# Fitting a minibinder to a strand edge and a loop of arginine decarboxylase

An exposed β-strand offers backbone hydrogen bonds, but a partner must pay for displacing water from them while also accommodating the side chains nearby. The site on the target, an archaeal arginine decarboxylase proenzyme, combined such a strand with a loop bearing both nonpolar and charged residues.

Target sequence: MLQQQESPIPRLGVGEEGVVGRHVFGEVWGVNDKLLQDDEYLKNLVIKAAEVANMHLVDVKVWRFGGGDKGGVSVIALVLESHIAIHTWPAYNYATIDVYTCGEHSRPWDAYDYIIKQLNPKTFTKTIVDRSSK

Starting 83-residue minibinder: GVRYVDIFQERDPDGNAEATATLFDEDRNELGTKDIDGDTADEVVRELLDRYLPNYYIKEMLEIVFKDDNGTVTEFHFEVVRQ

Co-folded model of the target and the binder:
Amino acid sequence: MLQQQESPIPRLGVGEEGVVGRHVFGEVWGVNDKLLQDDEYLKNLVIKAAEVANMHLVDVKVWRFGGGDKGGVSVIALVLESHIAIHTWPAYNYATIDVYTCGEHSRPWDAYDYIIKQLNPKTFTKTIVDRSSK
Amino acid sequence: GVRYVDIFQERDPDGNAEATATLFDEDRNELGTKDIDGDTADEVVRELLDRYLPNYYIKEMLEIVFKDDNGTVTEFHFEVVRQ
């Protein structure tokens, strides 16, 4: 059930030349806390998101932080095009997601949407910002 | 000109959606409202841009989605730029 989406991208700013930068990020609420505690699952989720977005994985770091109700998991993937990150707080059923790319070929929107579909939150945000140098 | 657009969409459990856009100038004075056709976020965004803002593109978009047993409410908040 890998995500298959036509380009849903709203028209983002375009320049004549320069450095492309596209940032898709947001928050999720009401996520199953068992998923948010599962560092191997979250690592694989980020890896798959990179594949969906046509981004090329270089390295992935996963670590568990904090303790008690402030604890969670962080996953940070370095890709050739920039990065993908997820930070979770299972006690709050909450996570943050960042997908950033400098590659014109990559589809950061697809990575973000894939992560949302898999986490299945009750409420989420999605922010898209053009960060090109123009 | 238009600088900001807020869209409020309600979708019932049967999948039927209604959406309304409110357009603002750069000082956030309201310029008007438009009915937006479309079932998916992609359709809503394309309708806004193609029908009402044909020489604009998006600098920033925020989408907020709330789901419960009664359906889905989606908000979009745009900053747009005229080409």
């Amino acid at each position: 059930m890998l995500q298959q989406q036509e380009s849903p991208i709203p028209r983002l700013g375009v320049g004549e030349e320069g450095v492309v930068g596209r940032h898709v990020f947001g928050e999720v609420w009401g996520v199953n806390d068992k998923l948010l505690q599962d560092d191997e699952y979250l690592k694989n989720l980020v890896i798959k998101a990179a594949e969906v977005a046509n981004m090329h994985l270089v390295d992935v770091k996963v670590w568990r932080f904090g303790g008690g109700d402030k604890g969670g998991v962080s996953v940070i993937a370095l890709v050739l095009e920039s990065h993908i990150a997820i930070h979770t707080w299972p006690a709050y059923n909450y996570a943050t997601i960042d997908v950033y790319t400098c590659g014109e070929h990559s589809r950061p929107w697809d990575a973000y949407d894939y992560i949302i579909k898999q986490l299945n939150p009750k409420t989420f945000t999605k922010t898209i910002v053009d960060r090109s140098s123009k | 000109g238009v600088r900001y657009v807020d869209i409020f969409q309600e979708r019932d459990p049967d999948g039927n959606a209604e959406a309304t856009a409110t357009l603002f100038d750069e000082d956030r004075n309201e310029l008007g409202t438009k009915d937006i056709d479309g079932d998916t976020a992609d359709e809503v965004v394309r309708e806004l841009l193609d029908r009402y803002l044909p020489n604009y593109y998006i600098k920033e978009m925020l989408e907020i989605v709330f789901k419960d047993d009664n359906g889905t409410v989606t908000e979009f908040h745009f900053e747009v730029v005229r080409q």

The binder's fourth strand paired with the target strand from Lys122 to Asp130, while its first helix and the following loop met the target loop around Arg11. Nothing was measured experimentally; all structures and outcomes were computational predictions. Each design was compared with the parent sequence, the best obtained up to that point.

## Design 1: tyrosines 56 and 57 to glutamine, leucine 62 to glutamate

The binder's Tyr56 backbone hydrogen-bonded to target Arg11, Tyr57 lay against that arginine, and Leu62 rested on target Thr125. Predicted affinity held about level. Gln56 and Glu62 made only glancing contacts and Gln57 met target Gly13, suggesting some tolerance at these positions.

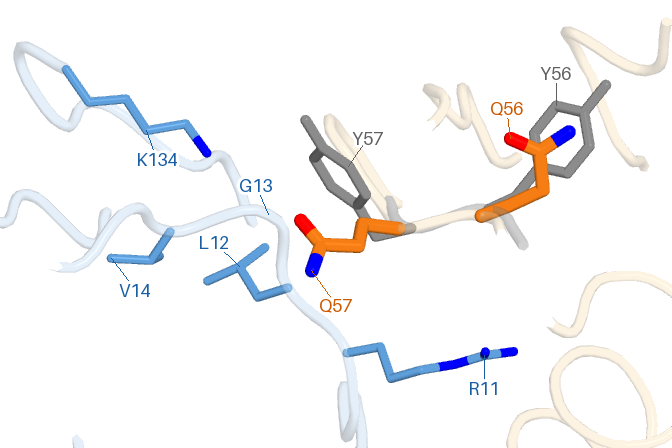
Tyrosines 56 and 57 to glutamine, with old side chains gray, new ones orange and target residues, including Arg11 and Gly13, blue. In every panel, a dashed line is a polar contact in that particular model; only those that persist from model to model count as bonds in the text.

## Design 2: leucine 62 to threonine

Leu62, on the pairing strand, touched target Thr125. The design ranked about the same. Thr62 hydrogen-bonded to target Thr127, perhaps gaining little because both hydroxyls could otherwise bond to water.

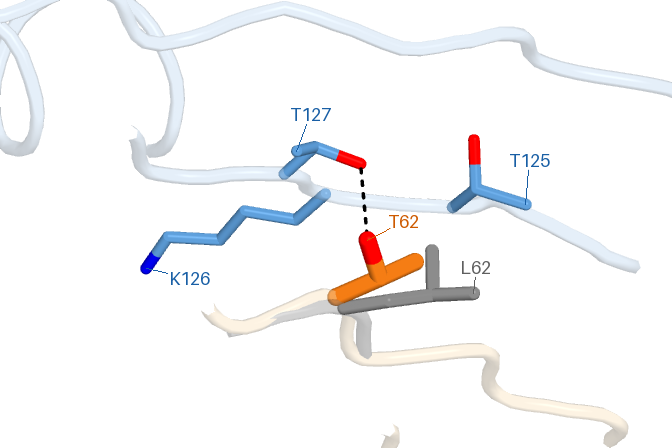
Leucine 62 to threonine beside target Thr125 to Thr127.

## Design 3: methionine 61 to phenylalanine

Met61 met target Ile128 through both backbone pairing and side-chain packing. Predicted affinity rose, and this design became the parent sequence. Phe61 kept both interactions and also reached target Ile9. Its rigid ring probably filled the nonpolar space between the target's strand and loop better than flexible methionine.

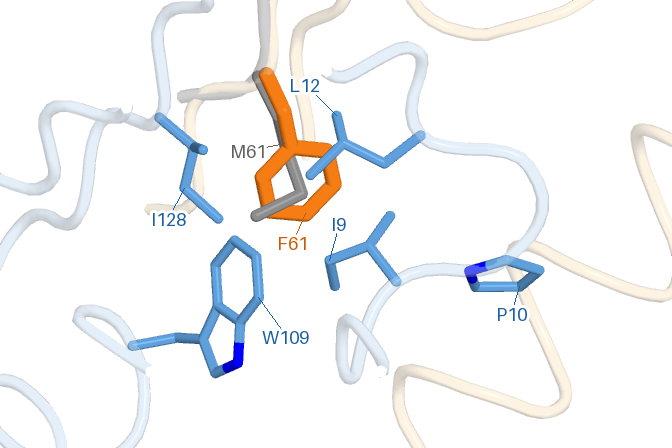
Methionine 61 to phenylalanine near target Ile9, Leu12 and Ile128.

## Design 4: arginine 46 to glutamine

In the binder's helix, Arg46 leaned on target Pro10. The ranking scarcely moved. Gln46 preserved the contact, which apparently needed no positive charge.

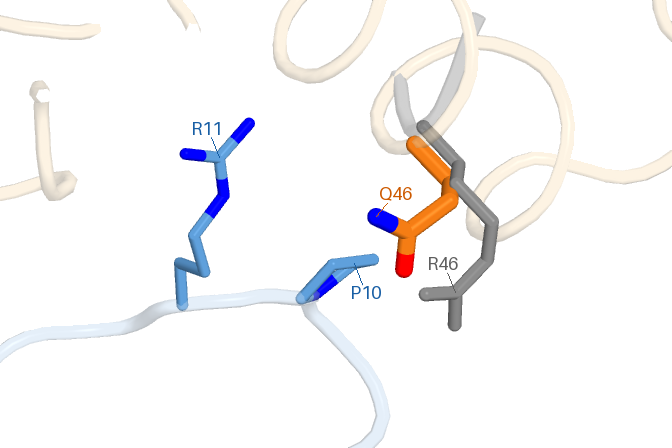
Arginine 46 to glutamine beside target Pro10 and Arg11.

## Design 5: arginine 46 to phenylalanine, phenylalanine 61 to methionine, leucine 62 to threonine

Arg46 touched target Pro10, Phe61 bridged target Ile9 and Ile128, and Leu62 now only grazed the target strand. This combination ranked lower. Phe46 still met Pro10 and Thr62 bonded to target Thr127, but Met61 missed Ile9. Losing the ring at position 61 was a likely cause, given design 3.

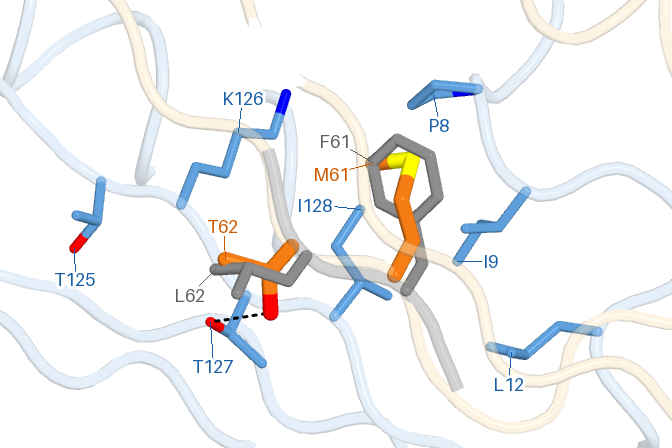
Phenylalanine 61 to methionine and leucine 62 to threonine near target Ile9, Thr127 and Ile128.

## Design 6: phenylalanine 61 to tyrosine, leucine 62 to valine, glutamate 63 to proline

Next to the bridging Phe61 and loosely engaged Leu62, Glu63 held target Lys126 by backbone pairing and a salt bridge. Predicted affinity fell sharply, and the complex could not be modelled reliably. Proline lacks an amide hydrogen and may have broken the strand pairing, although it was not tested alone.

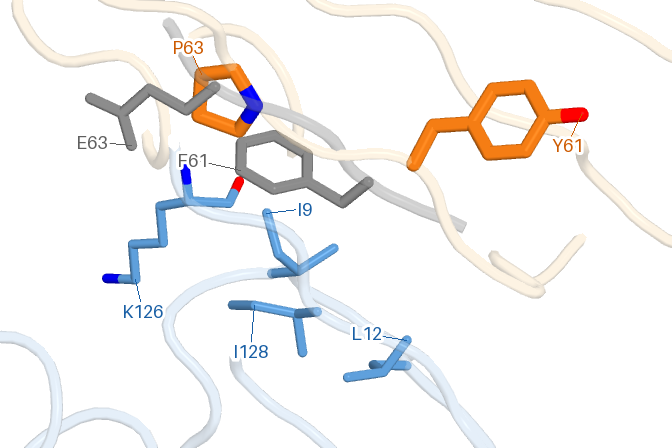
Phenylalanine 61 to tyrosine and glutamate 63 to proline near target Ile9, Lys126 and Ile128.

## Design 7: aspartate 37 to glutamate, phenylalanine 61 to methionine, lysine 67 to arginine

Asp37, on the third strand, had no lasting target contact; Phe61 touched target Ile9 and Ile128, and Lys67 paired with the backbone of target Lys122. The design ranked lower. Glu37 stayed uninvolved, Arg67 kept the pairing, and Met61 reached both isoleucines. Phenylalanine's advantage therefore seemed to involve quality of fit beyond merely reaching Ile9.

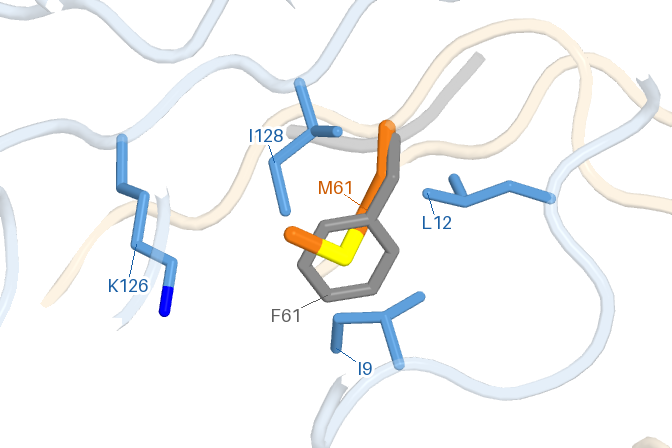
Phenylalanine 61 to methionine beside target Ile9 and Ile128.

## Design 8: leucine 49 to tyrosine, isoleucine 64 to histidine, valine 65 to glutamate

The helix residue Leu49 nestled against target Pro10 and Arg11, while Ile64 and Val65 met target Thr125 and Phe124, respectively. A large fall in predicted affinity followed. His64 and Glu65 retained those strand contacts, but Tyr49 lost Pro10, and Arg11 lost its salt bridge and several hydrogen bonds. Bulky tyrosine may have disturbed the arginine, and the more polar strand residues may also have packed less favorably.

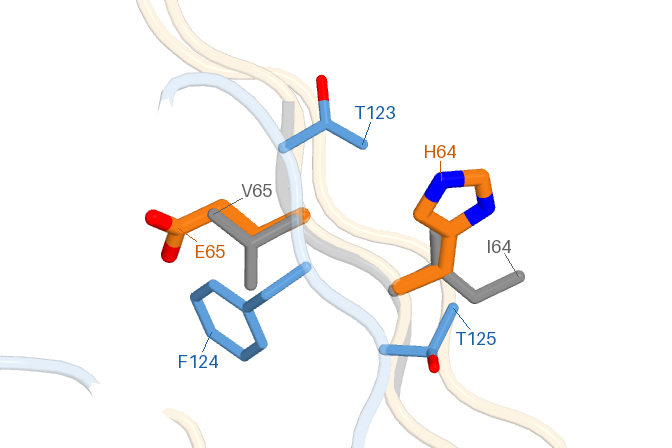
Isoleucine 64 to histidine and valine 65 to glutamate opposite target Thr123 to Thr125.

## Design 9: aspartate 50 to asparagine, tyrosine 57 to phenylalanine, leucine 62 to aspartate

Asp50 formed the salt bridge to target Arg11, Tyr57 covered target Arg11 and Gly13, and Leu62 skimmed the target strand. Predicted affinity fell. Asn50 hydrogen-bonded to Arg11, Phe57 touched only that arginine, and Asp62 bonded to target Thr127. Trading a charge pair for a neutral bond plausibly contributed.

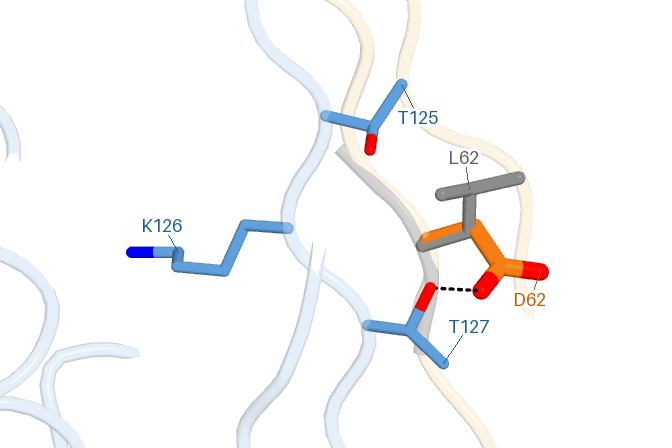
Leucine 62 to aspartate opposite target Thr125 to Thr127.

## Design 10: phenylalanine 61 to methionine, leucine 62 to threonine, isoleucine 64 to lysine

Phe61 spanned target Ile9 and Ile128, Leu62 made little contact, and Ile64 rested on target Thr125. The result ranked below the parent sequence. Met61 lost its packing against Ile128, Thr62 bonded to target Thr127, and Lys64 still touched Thr125. Removing the ring again offered a likely explanation, though Glu63 also lost its salt bridge to target Lys126.

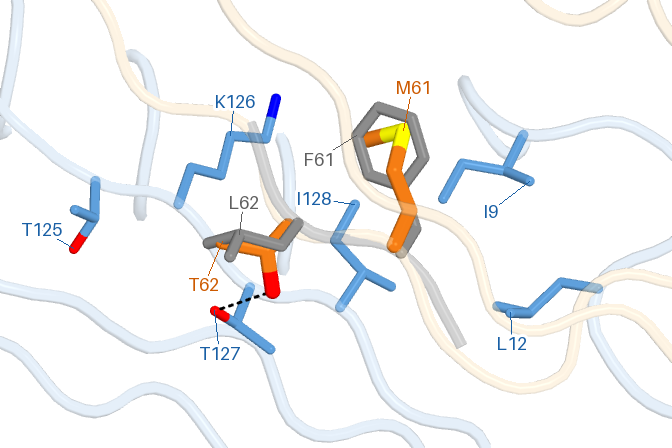
Phenylalanine 61 to methionine and leucine 62 to threonine beside target Ile9, Thr127 and Ile128.

## Design 11: leucine 49 to valine, leucine 53 to proline, lysine 67 to glycine

Leu49 touched target Pro10 and, like Leu53, offered its backbone to target Arg11; Lys67 paired with target Lys122. The design ranked far lower and had no dependable binding arrangement. Backbone effects were possible throughout, since valine suits helices poorly, proline constrains loops and glycine loosens strands.

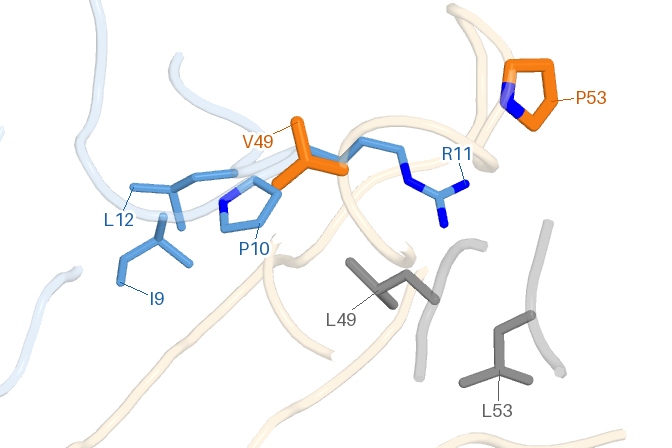
Leucine 49 to valine and leucine 53 to proline, overlaid on the parent's pose near target Pro10 and Arg11.

## Design 12: proline 54 to valine

The backbone of Pro54 hydrogen-bonded to target Arg11. Predicted affinity fell steeply, leaving the binder's placement uncertain. Proline's ring may have shaped the binder loop so that several carbonyls faced the arginine.

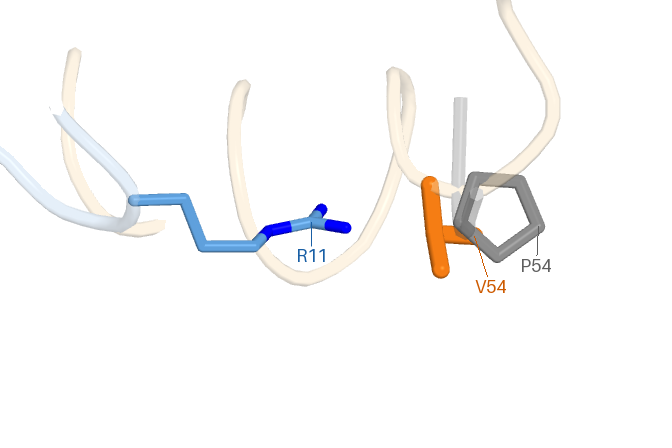
Proline 54 to valine, overlaid on the parent's pose beside target Arg11.

## Design 13: tyrosine 56 to aspartate, leucine 62 to histidine, phenylalanine 76 to methionine

Tyr56 bonded through its backbone to target Arg11, Leu62 brushed the target strand, and Phe76, on the fifth strand, had no persistent target contact. This design ranked far higher and became the parent sequence.

Asp56 kept the backbone bond, His62 packed against and hydrogen-bonded to target Thr127, and Met76 remained uninvolved. Elsewhere, binder Arg46 gained a salt bridge to target Glu6. Aspartate may have complemented the charge of Arg11, and histidine may have fitted the polar strand surface well. No change was isolated, however, and designs 2 and 9 had bonded to Thr127 without ranking higher.

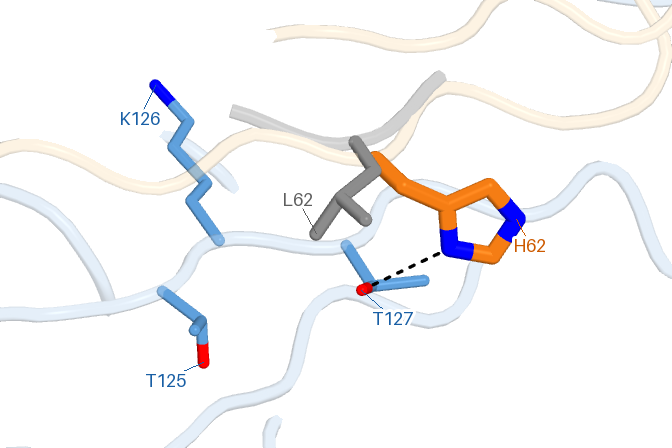
Leucine 62 to histidine opposite target Thr125 to Thr127.

## Design 14: leucine 49 to lysine, aspartate 56 to leucine, aspartate 69 to phenylalanine

Leu49 lay against target Ile9 and Pro10, the Leu49 and Asp56 backbones held target Arg11, and Asp69 formed a salt bridge with target Lys122. Predicted affinity fell greatly. The binder shifted, and none of the new residues kept a stable contact. Adding a positive charge and removing two negative ones probably suited these basic target residues poorly.

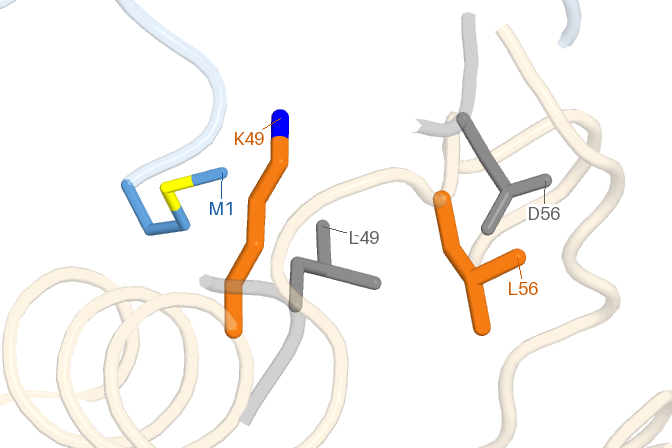
Leucine 49 to lysine and aspartate 56 to leucine with target Met1, the old binder superimposed on the new pose.

## Design 15: aspartate 56 to leucine, phenylalanine 61 to valine, isoleucine 64 to threonine

Asp56 bonded to target Arg11, Phe61 joined target Ile9 and Ile128, and Ile64 covered target Thr123 and Thr125. The combination ranked much lower. Leu56 and Val61 kept their partners, while Thr64 lost Thr123 and Asp69 lost its salt bridge. Contacts explained the size of the fall poorly; smaller strand side chains and the lost charge might both have mattered.

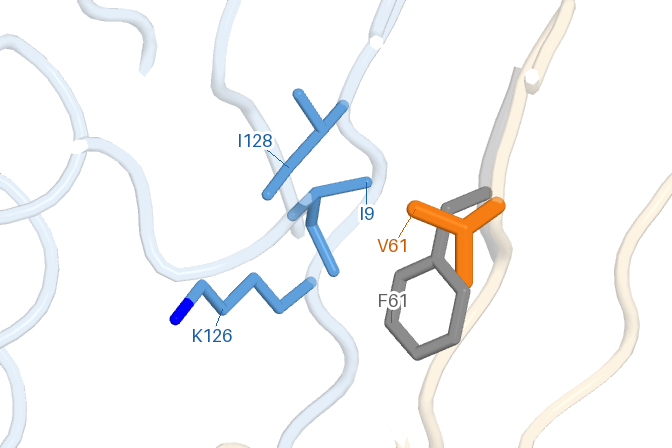
Phenylalanine 61 to valine near target Ile9, Lys126 and Ile128.

## Design 16: leucine 49 to alanine, glutamate 60 to tyrosine, lysine 67 to asparagine

Leu49 contacted target Ile9 through Arg11, Glu60 lay against target Val129, and Lys67 paired with target Lys122. Predicted affinity fell a long way. Tyr60 touched target Thr127 and Val129 and Asn67 stayed paired, but Ala49 retained only its backbone bond. Lost helix packing probably contributed, as might the loss of glutamate.

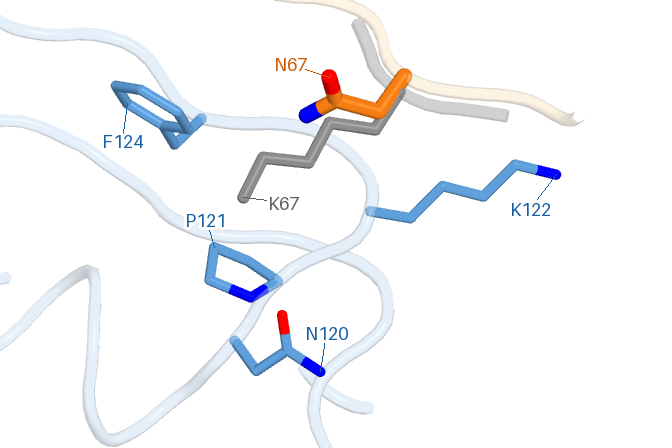
Lysine 67 to asparagine near target Pro121, Lys122 and Phe124.

## Design 17: glutamate 60 to valine

Glu60 rested on target Val129 near one end of the paired strands. With this single change, the design ranked far lower. Val60 hardly reached the target, and His62 lost its packing against target Thr127. Although valine generally favors strands, this position seemed to need glutamate's reach or charge.

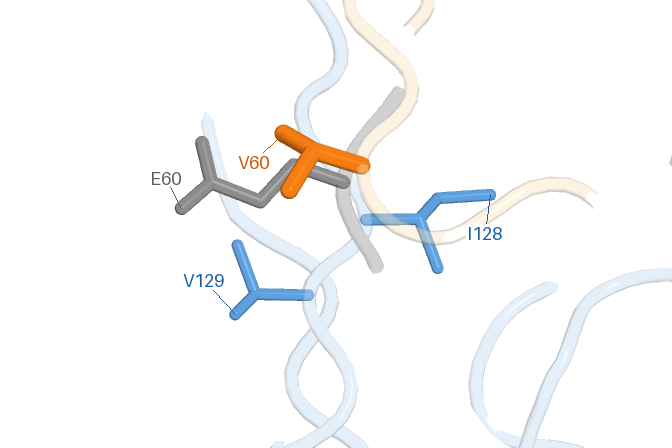
Glutamate 60 to valine opposite target Ile128 and Val129.

## Design 18: valine 45 to leucine, phenylalanine 66 to glutamate, aspartate 69 to threonine

Val45, in the helix, grazed target Ile9, Phe66 covered target Thr123, and Asp69 paired its charge with target Lys122. Predicted affinity fell. Leu45 gained packing against target Ile9 and Pro10, but Glu66 made only faint contact and Thr69 none that lasted. These losses probably outweighed the gain.

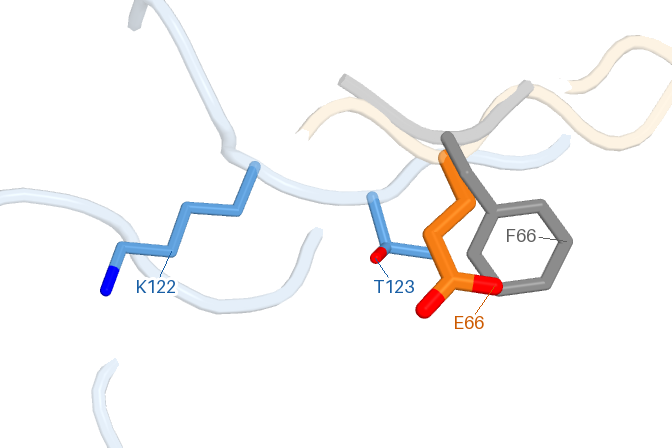
Phenylalanine 66 to glutamate beside target Lys122 and Thr123.

## What the target asked of a binder

Design 13 was the best overall and ranked far higher than the start, with a confidently predicted interface. It carried tyrosine 56 to aspartate, methionine 61 to phenylalanine, leucine 62 to histidine and phenylalanine 76 to methionine.

Final sequence: GVRYVDIFQERDPDGNAEATATLFDEDRNELGTKDIDGDTADEVVRELLDRYLPNDYIKEFHEIVFKDDNGTVTEMHFEVVRQ

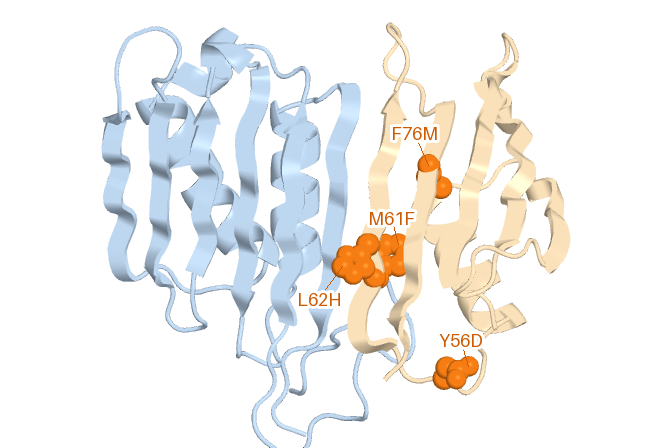
The final complex, with the target pale blue, the binder pale orange and side chains that differ from the start as orange spheres.

The predictions favored an uninterrupted binder strand from Lys59 to Lys67, paired with the target's strand. Single changes supported an aromatic Phe61 between target Ile9 and Ile128, and a long, charged Glu60 beside target Val129. Support for a polar ring at 62, nonpolar residues at 64 to 66 and an acid at 69 came only from combined changes.

Around target Arg11, the predictions favored Pro54 in the binder loop and, less certainly, nonpolar Leu49 with acidic Asp50 and Asp56. They argued against proline in the pairing strand, smaller side chains at the packing positions 49 and 61, and added positive charge near the arginine.